# Minibinder mutations against a PspA-associated domain

The target is a PspA-associated domain-containing protein from Thermoleophilia.

Target sequence: MIVRVLGEGQFRLDDTVFNGANAIDERLQAAVEANDAAAFDAALNELVALITDQGERVPDAEIVQSDAIVPGTGTSLEEIHSLLADDGLIPG

Starting minibinder: MKIKEKLKEFLKKAIEKSEKTKDEMEKLLKELEKMDEDNIVEVKFMDNILDSAYKILKKAGELTEEEKKEFLKLMKKINEKLKELKEKQ

Modelled complex:
Amino acid sequence: MIVRVLGEGQFRLDDTVFNGANAIDERLQAAVEANDAAAFDAALNELVALITDQGERVPDAEIVQSDAIVPGTGTSLEEIHSLLADDGLIPG
Amino acid sequence: MKIKEKLKEFLKKAIEKSEKTKDEMEKLLKELEKMDEDNIVEVKFMDNILDSAYKILKKAGELTEEEKKEFLKLMKKINEKLKELKEKQ
């Protein structure tokens, strides 16, 4: 599983990290549905931290596509509504 | 429109928008112009260029909601192109 965090790079997730990311993404989607900005911000920060701290950074020269794209911290709930209408953050 | 041309248009708009990021964006544009979107290695560099442009605008505080949406659309198209080129090898 290859995830790009915008502006931070690509990260390879093993099964353990991937399962953790999916659990957080479920909370993220629930926060979007509830229109709960505080829950959204917390879940997004947690998701980015999990990926960048526990994921394995992919070197820029390695030719791999991203399976998922995560906007970095500071992305608002309103921005995510527009993005989720077109696609999800983590395929699920 | 080709992925390379869409990315060039985005970088050119960023250059015209801001003096703060102009020099950094011009460097990215010069690298992009050397690249061939039928070359898988160079398409990977386009992926990296787009990510660098995002980082530069975010650090400058000049990244709008519409630009974030356009970044995601372009990044998805680049990833689709990488997948396509890998399948042809």
């Amino acid at each position: 599983m290859i995830v790009r965090v915008l502006g931070e790079g690509q990260f390879r997730l093993d099964d353990t990290v991937f399962n953790g990311a999916n659990a957080i993404d479920e909370r993220l989607q629930a926060a979007v549905e509830a229109n709960d900005a505080a829950a959204f911000d917390a879940a997004l920060n947690e998701l980015v931290a999990l990926i960048t701290d526990q994921g394995e950074r992919v070197p820029d020269a390695e030719i791999v596509q991203s399976d998922a794209i995560v906007p970095g911290t500071g992305t608002s709930l309103e921005e995510i509504h527009s993005l989720l209408a077109d696609d999800g953050l983590i395929p699920g | 429109m080709k992925i390379k041309e869409k990315l060039k248009e985005f970088l050119k708009k960023a250059i015209e928008k801001s003096e703060k990021t102009k020099d950094e964006m011009e460097k990215l544009l010069k690298e992009l112009e050397k690249m061939d979107e039928d070359n898988i290695v160079e398409v990977k560099f386009m992926d990296n260029i787009l990510d660098s442009a995002y980082k530069i605008l975010k650090k400058a505080g000049e990244l709008t909601e519409e630009e974030k949406k356009e970044f995601l659309k372009l990044m998805k198209k680049i990833n689709e192109k990488l997948k396509e080129l890998k399948e042809k090898q």

All structures and binding outcomes here are computed, and none has been checked by experiment.

## Helices 3 and 4 around target Arg4 and Ser66

Trial 1 is N48R/D51S/K55M/N79Q. On binder helix 3, Asn48 hydrogen-bonds to the backbone of target Asp60, Asp51 pairs with target Arg4 and bonds to the Gly7 backbone, and Lys55 grazes Gly7. On helix 4, Asn79 bonds to the backbone of target Ser66. Predicted affinity decreases sharply, and no reliable complex emerges. Disturbing several polar anchors at once is a likely cause, though no single mutation can be blamed.

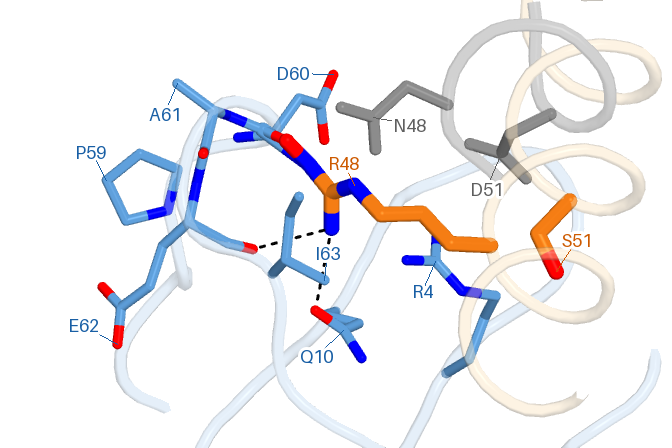
D51S and N48R near target Arg4, Gln10 and Asp60, with old side chains in gray, new ones in orange and target residues in blue. Throughout, dashed lines are the polar contacts of just the one model drawn; the text follows the consensus of the predictions, so the two can differ.

Trial 2 applies D47Q/T64N/K76W to the starting design. Binder Asp47 forms a salt bridge with target Arg4, loop residue Thr64 has no lasting contact, and Lys76 brushes target Ile69 and Asp87. Predicted affinity is essentially unchanged, so the mutations are dropped. Gln47 hydrogen-bonds to Arg4, Asn64 just reaches target Glu79, and Trp76 lies against Ala68 and Ile69, while binder Asn48 loses Asp60. Gains and losses may cancel.

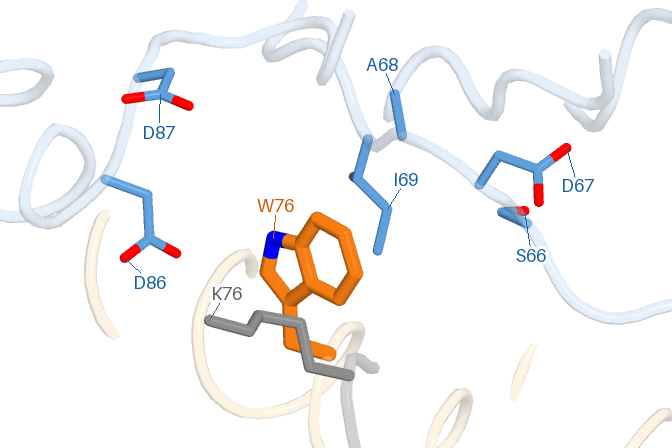
K76W beside target Ala68, Ile69 and Asp87.

Trial 3, N79D/K86L, replaces the binder asparagine that bonds to target Ser66 and a lysine that bonds to target Gln65. The variant is expected to be a weaker binder and has no dependable pose. Aspartate is about the size of asparagine, but its side chain cannot normally donate a hydrogen bond, and it brings negative charge to an acidic target. Either could matter, as could losing the lysine.

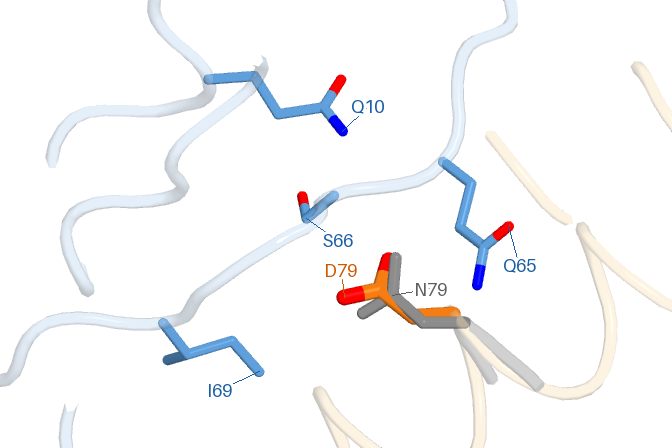
N79D with target Gln65, Ser66 and Ile69.

Trial 4 combines N48A/M75G/K76N/K86Y. Binder Asn48 holds target Asp60, Met75 rests on Arg4 and Ile69, Lys76 skims Ile69, and Lys86 bonds to Gln65. The set is computed to be strongly unfavorable, with the docking left uncertain. Alanine cannot supply the asparagine's hydrogen bond, while glycine removes packing surface and tends to loosen a helix, so there are several plausible causes.

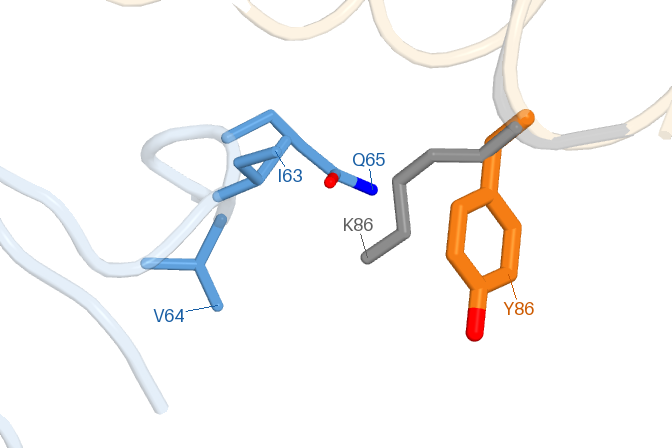
K86Y, overlaid on the earlier design's pose, near target Ile63, Val64 and Gln65.

In trial 5, D47G/N48W changes the neighboring binder residues that contact target Arg4 and Asp60. This is expected to be a much weaker binder, again without a trustworthy pose. Glycine may destabilize helix 3, and tryptophan may fit poorly in a small polar site. Arginine, alanine and tryptophan at 48 have now each accompanied a large loss, though never alone.

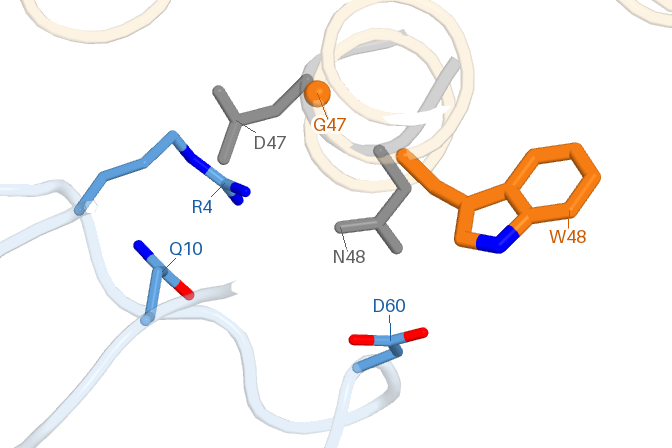
N48W and D47G, overlaid on the earlier design's pose, near target Arg4, Gln10 and Asp60.

## The rim near target Thr73 and an outlying loop

Trial 6 is K58L, at a binder lysine that hydrogen-bonds to the backbone of target Thr73. Predicted affinity stays about level. Leu58 makes no steady contact, and binder Lys69 picks up target Ser82. The lost bond seems to contribute little, perhaps because water competes well at an interface edge.

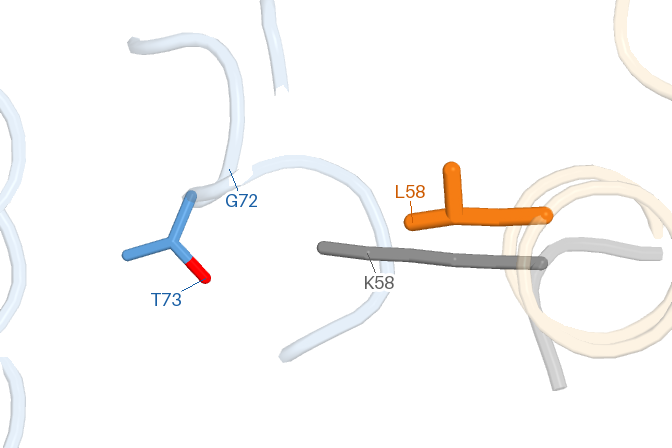
K58L next to target Gly72 and Thr73.

Trial 7, S18A, alters a binder loop residue with no stable hold on the target. It is computed to be neutral. Ala18 also stays clear, and although binder Lys69 again meets target Ser82, no benefit follows. The starting sequence remains the working design.

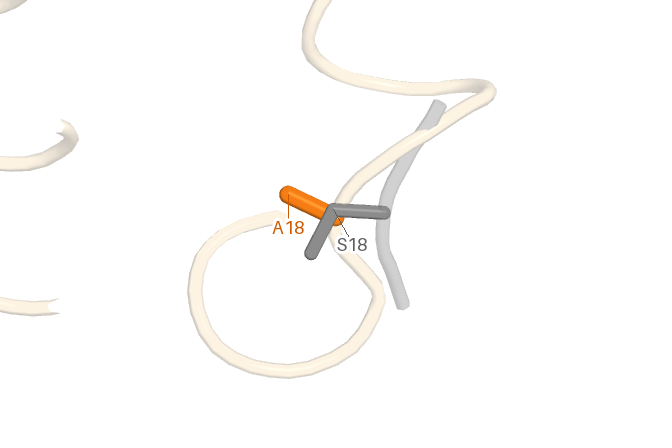
S18A, with no target residue close enough to be drawn.

## The target's Ile63, Ile69 and Glu79 patches

Trial 8 makes N39D/I40A/E65S/K86L. Binder Asn39 is a loop residue without steady contacts, Ile40 leans on target Ile63, Glu65 sits near target Glu78 and Glu79, and Lys86 bonds to target Gln65. Predicted affinity increases, and this becomes the working design.

Ser65 now hydrogen-bonds to Glu79, and Leu86 settles against Ile63 and Val64. Ala40 hardly reaches Ile63, and Asp39 stays off the interface. Relief of charge repulsion and new hydrophobic packing could both contribute. Since K86L is tolerated here, N79D becomes the likelier problem in trial 3.

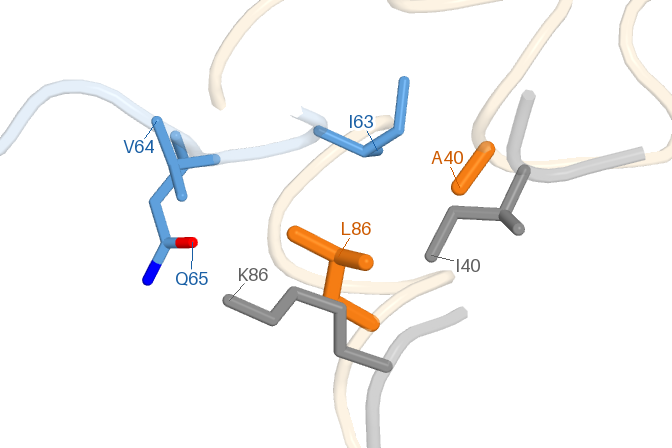
K86L and I40A around target Ile63, Val64 and Gln65.

Trial 9 tests L72Y, where the helix 4 leucine lies against target Ile69 and Leu83. The result is expected to be a stronger binder and is carried forward. Tyr72 keeps both contacts and extends to target Leu89, although binder Leu86 slips off Val64. This gain belongs to a single mutation, probably because the larger ring covers more of the hydrophobic patch.

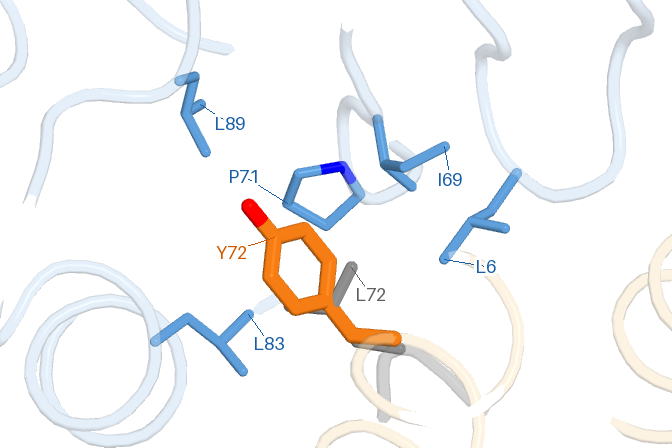
L72Y among target Leu6, Ile69, Pro71, Leu83 and Leu89.

Trial 10 is K44M/L86F. Binder Lys44 bonds to target Gln10 and the Glu62 backbone, and both it and Leu86 touch target Ile63. The pair is computed to be unfavorable and is discarded. Met44 retains Ile63 but loses the hydrogen bonds, while Phe86 moves from Ile63 to Gln65. Methionine can imitate lysine's greasy stem but not its charged tip, which may explain part of the loss.

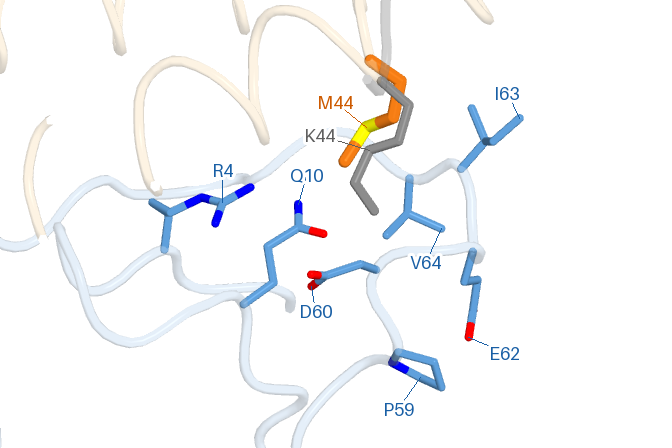
K44M near target Gln10, Asp60, Glu62 and Ile63.

In trial 11, D47A/K68R replaces two salt-bridging binder residues: Asp47 pairs with target Arg4, and Lys68 pairs with target Glu79 and bonds to the Gly74 backbone. Predicted affinity increases, so both mutations join the working design.

Ala47 only grazes Arg4, and Arg68 keeps the Glu79 bridge without the Gly74 bond. Binder Lys44 gains contacts with target Pro59 and Asp60, and Asn48 switches from the backbone of Asp60 to its side chain. The bridge from position 47 appears dispensable while Asp51 remains. Alanine's helix preference or arginine's broader charged group may help, but the two are not separated.

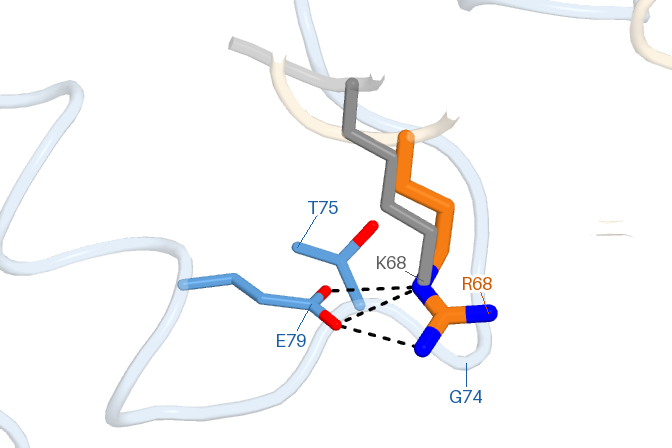
K68R beside target Gly74, Thr75 and Glu79.

## Helix 4 along target Ile69 and Leu83

Trial 12 brings K69Y/Y72F/N79T/L86I. Binder Lys69 rests on target Glu79 and Leu83. Tyr72 by now touches target Leu6, Ile69, Pro71 and Leu83 and bonds to the Ile69 backbone. Asn79 holds Ser66 and Ile69, and Leu86 covers Ile63 and Val64. The variant is expected to be a weaker binder and is set aside.

Phe72 and Thr79 both lack the earlier backbone hydrogen bonds, and Thr79 loses Ile69. Tyr69 trades Glu79 for Ser82, while Ile86 keeps the leucine's contacts and adds Gln65. The missing polar contacts may matter, as may putting two beta-branched residues into a helix.

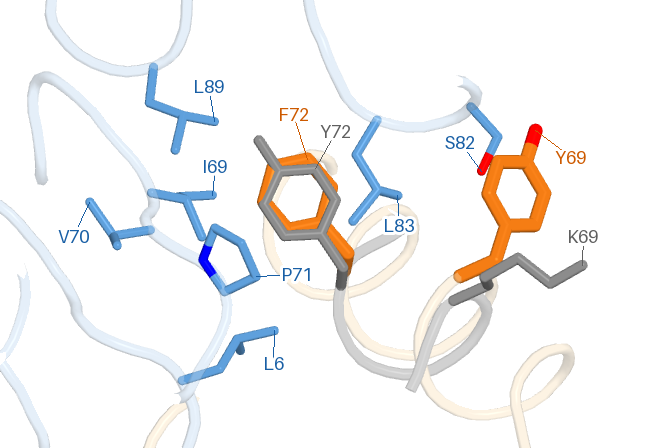
Y72F and K69Y with target Ile69, Pro71, Ser82 and Leu83.

Trial 13 is L7F/Y72F/M75Q/K76I. Binder Leu7, in helix 1, has no steady target contact. Tyr72 sits as before, Met75 touches target Arg4, Leu6 and Ile69, and Lys76 touches Ile69. Predicted affinity hardly moves, and the working design stands. Phe72 and Gln75 preserve their predecessors' packing, Ile76 adds target Leu89, and Phe7 stays away. Unless another mutation compensates, the tyrosine hydroxyl matters less than the ring, and Y72F is unlikely to explain trial 12 alone.

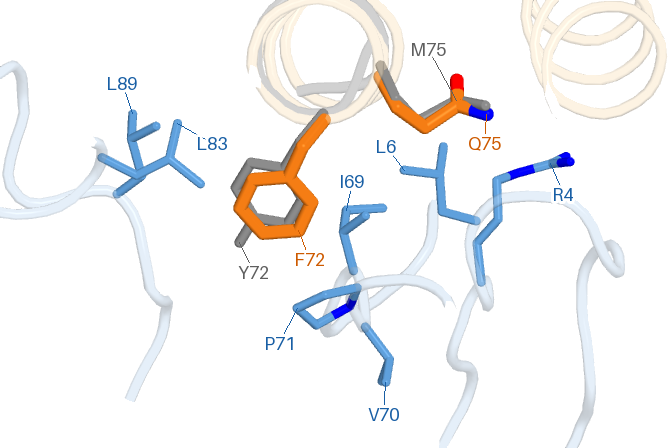
Y72F and M75Q near target Arg4, Leu6, Ile69 and Pro71.

Trial 14 introduces K6I/V41A/K76I. Binder Lys6 is off the interface, Val41 contacts target Ile63, and Lys76 contacts target Ile69. This combination is computed to be favorable and becomes the working design. Each new residue has the same partners as the old one, so contacts do not explain the gain. Isoleucine may suit Ile69 better than lysine does, but K76I was also in the neutral trial 13.

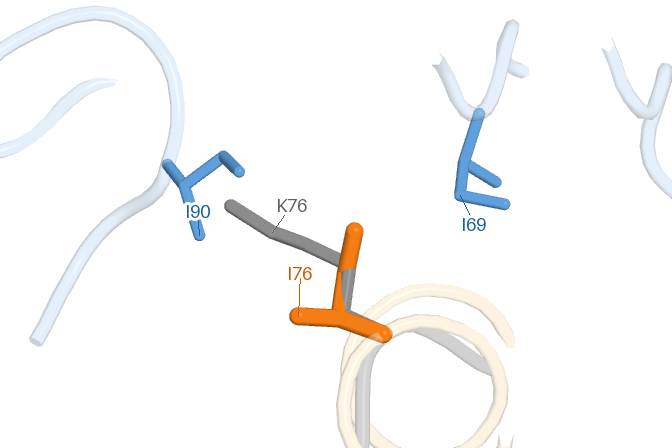
K76I next to target Ile69 and Ile90.

## The target's Asp60 to Ser66 loop and nearby binder positions

Trial 15 is A41R/A47H/K83R. Binder Ala41 sits on target Ile63, Ala47 skims Arg4, and Lys83 lies along Gln65. Predicted affinity decreases steeply, and the variant is dropped. Yet both arginines keep the old partners, His47 gains a hydrogen bond to Arg4, and binder Lys73 gains a salt bridge to target Asp86. Binder Tyr54 does lose target Gly72, but the contacts hardly account for so large a drop. Crowding by the bigger side chains is one possibility.

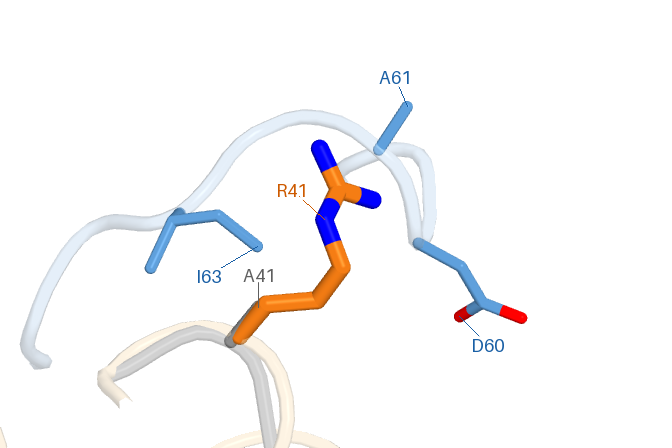
A41R near target Asp60, Ala61 and Ile63.

Trial 16 makes K44H/S65E/N79D/L86R. Binder Lys44 bonds to target Gln10 and the Pro59 and Glu62 backbones, Ser65 to Glu79, and Asn79 to the Ser66 backbone, while Leu86 covers Ile63 and Val64. The variant is expected to be a far weaker binder and is not kept.

His44 bonds to the Asp60 and Glu62 backbones but loses Gln10. Glu65 again faces the like charge of Glu79, Asp79 scarcely reaches Ser66, and Arg86 leaves the hydrophobic pair for Gln65. Binder Asn48 also loses its bond to target Arg4. The damage is probably shared.

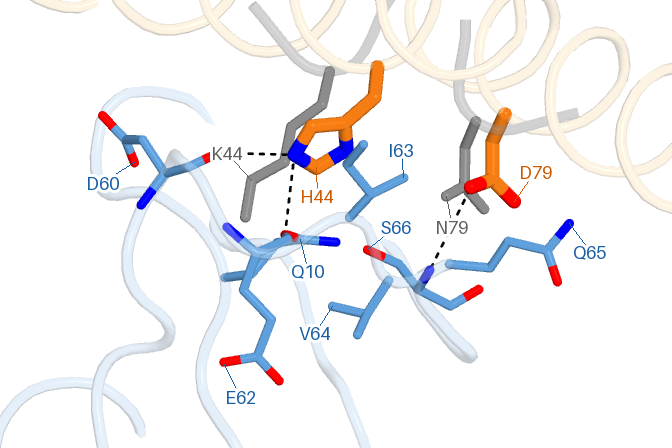
K44H and N79D with target Gln10, Glu62, Ile63 and Ser66.

Trial 17, D38N, removes a charge from a binder loop position that has no regular target partner. Predicted affinity is about the same, so Asp38 stays. Asn38 has no partner either, which fits the lack of effect.

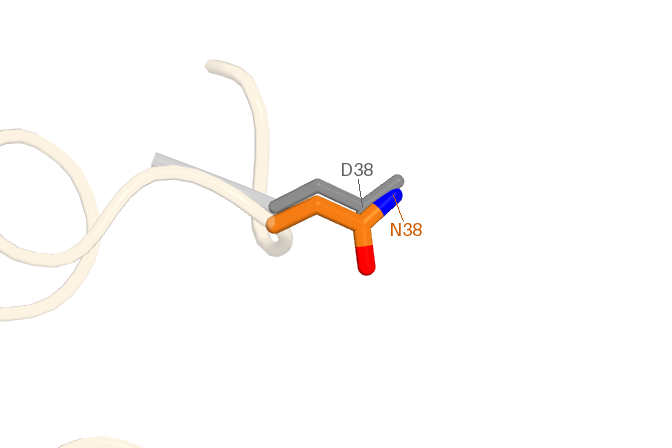
D38N, with no target residue near enough to show.

Trial 18 is F45Y, at a helix 3 phenylalanine that only brushes target Asp60. The mutation is computed to make no real difference and is left out. Tyr45 has no steady contact, so its hydroxyl apparently finds nothing useful on the target.

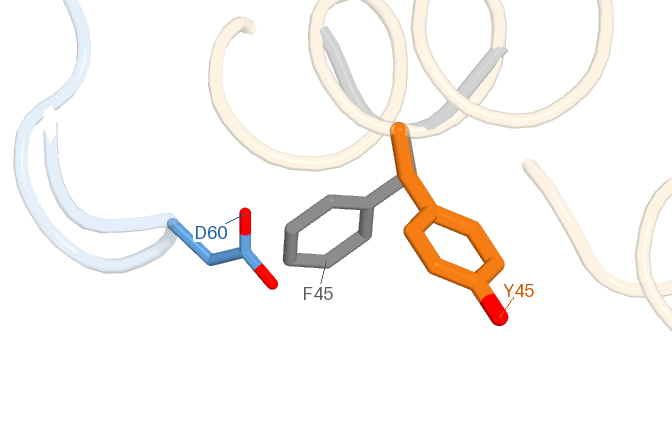
F45Y beside target Asp60.

## The whole interface

The best design overall comes from trial 14 and carries K6I/N39D/I40A/V41A/D47A/E65S/K68R/L72Y/K76I/K86L. It is expected to be a much stronger binder than the start, with a confidently modelled interface.

Final sequence: MKIKEILKEFLKKAIEKSEKTKDEMEKLLKELEKMDEDDAAEVKFMANILDSAYKILKKAGELTSEERKEFYKLMIKINEKLKELLEKQ

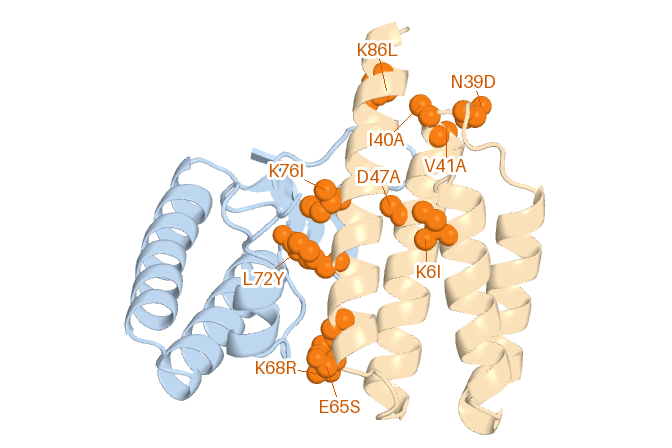
The final complex, with the target pale blue, the binder pale orange and side chains that differ from the start as orange spheres.

On binder helix 3, the predictions favor a polar network. Lys44 reaches target Gln10 and nearby backbone, Asn48 links target Arg4 and Asp60, and Asp51 pairs with Arg4. Every variant replacing one of these fares worse, though always with other mutations present. Alanine suffices at 40, 41 and 47. Tyr54 against target Leu6 and Gly7, and Lys55 paired with Glu8, also belong to the interface, while the Lys58 hydrogen bond looks optional.

On helix 4, the clearest preference is an aromatic ring at 72, over target Ile69, Pro71 and Leu83. The predictions also favor methionine or a similarly long side chain at 75, isoleucine at 76, and leucine at 86 against target Ile63 and Val64. Asn79 is worth keeping for its bond to the Ser66 backbone. Opposite target Glu79, the favored arrangement is a small neutral hydrogen-bonding residue at 65 and a positive one at 68.

With the caution that most evidence comes from combined mutations, the predictions argue against acids at binder positions 65 and 79, glycine within the contacting helices, and swapping the polar anchors for hydrophobic residues.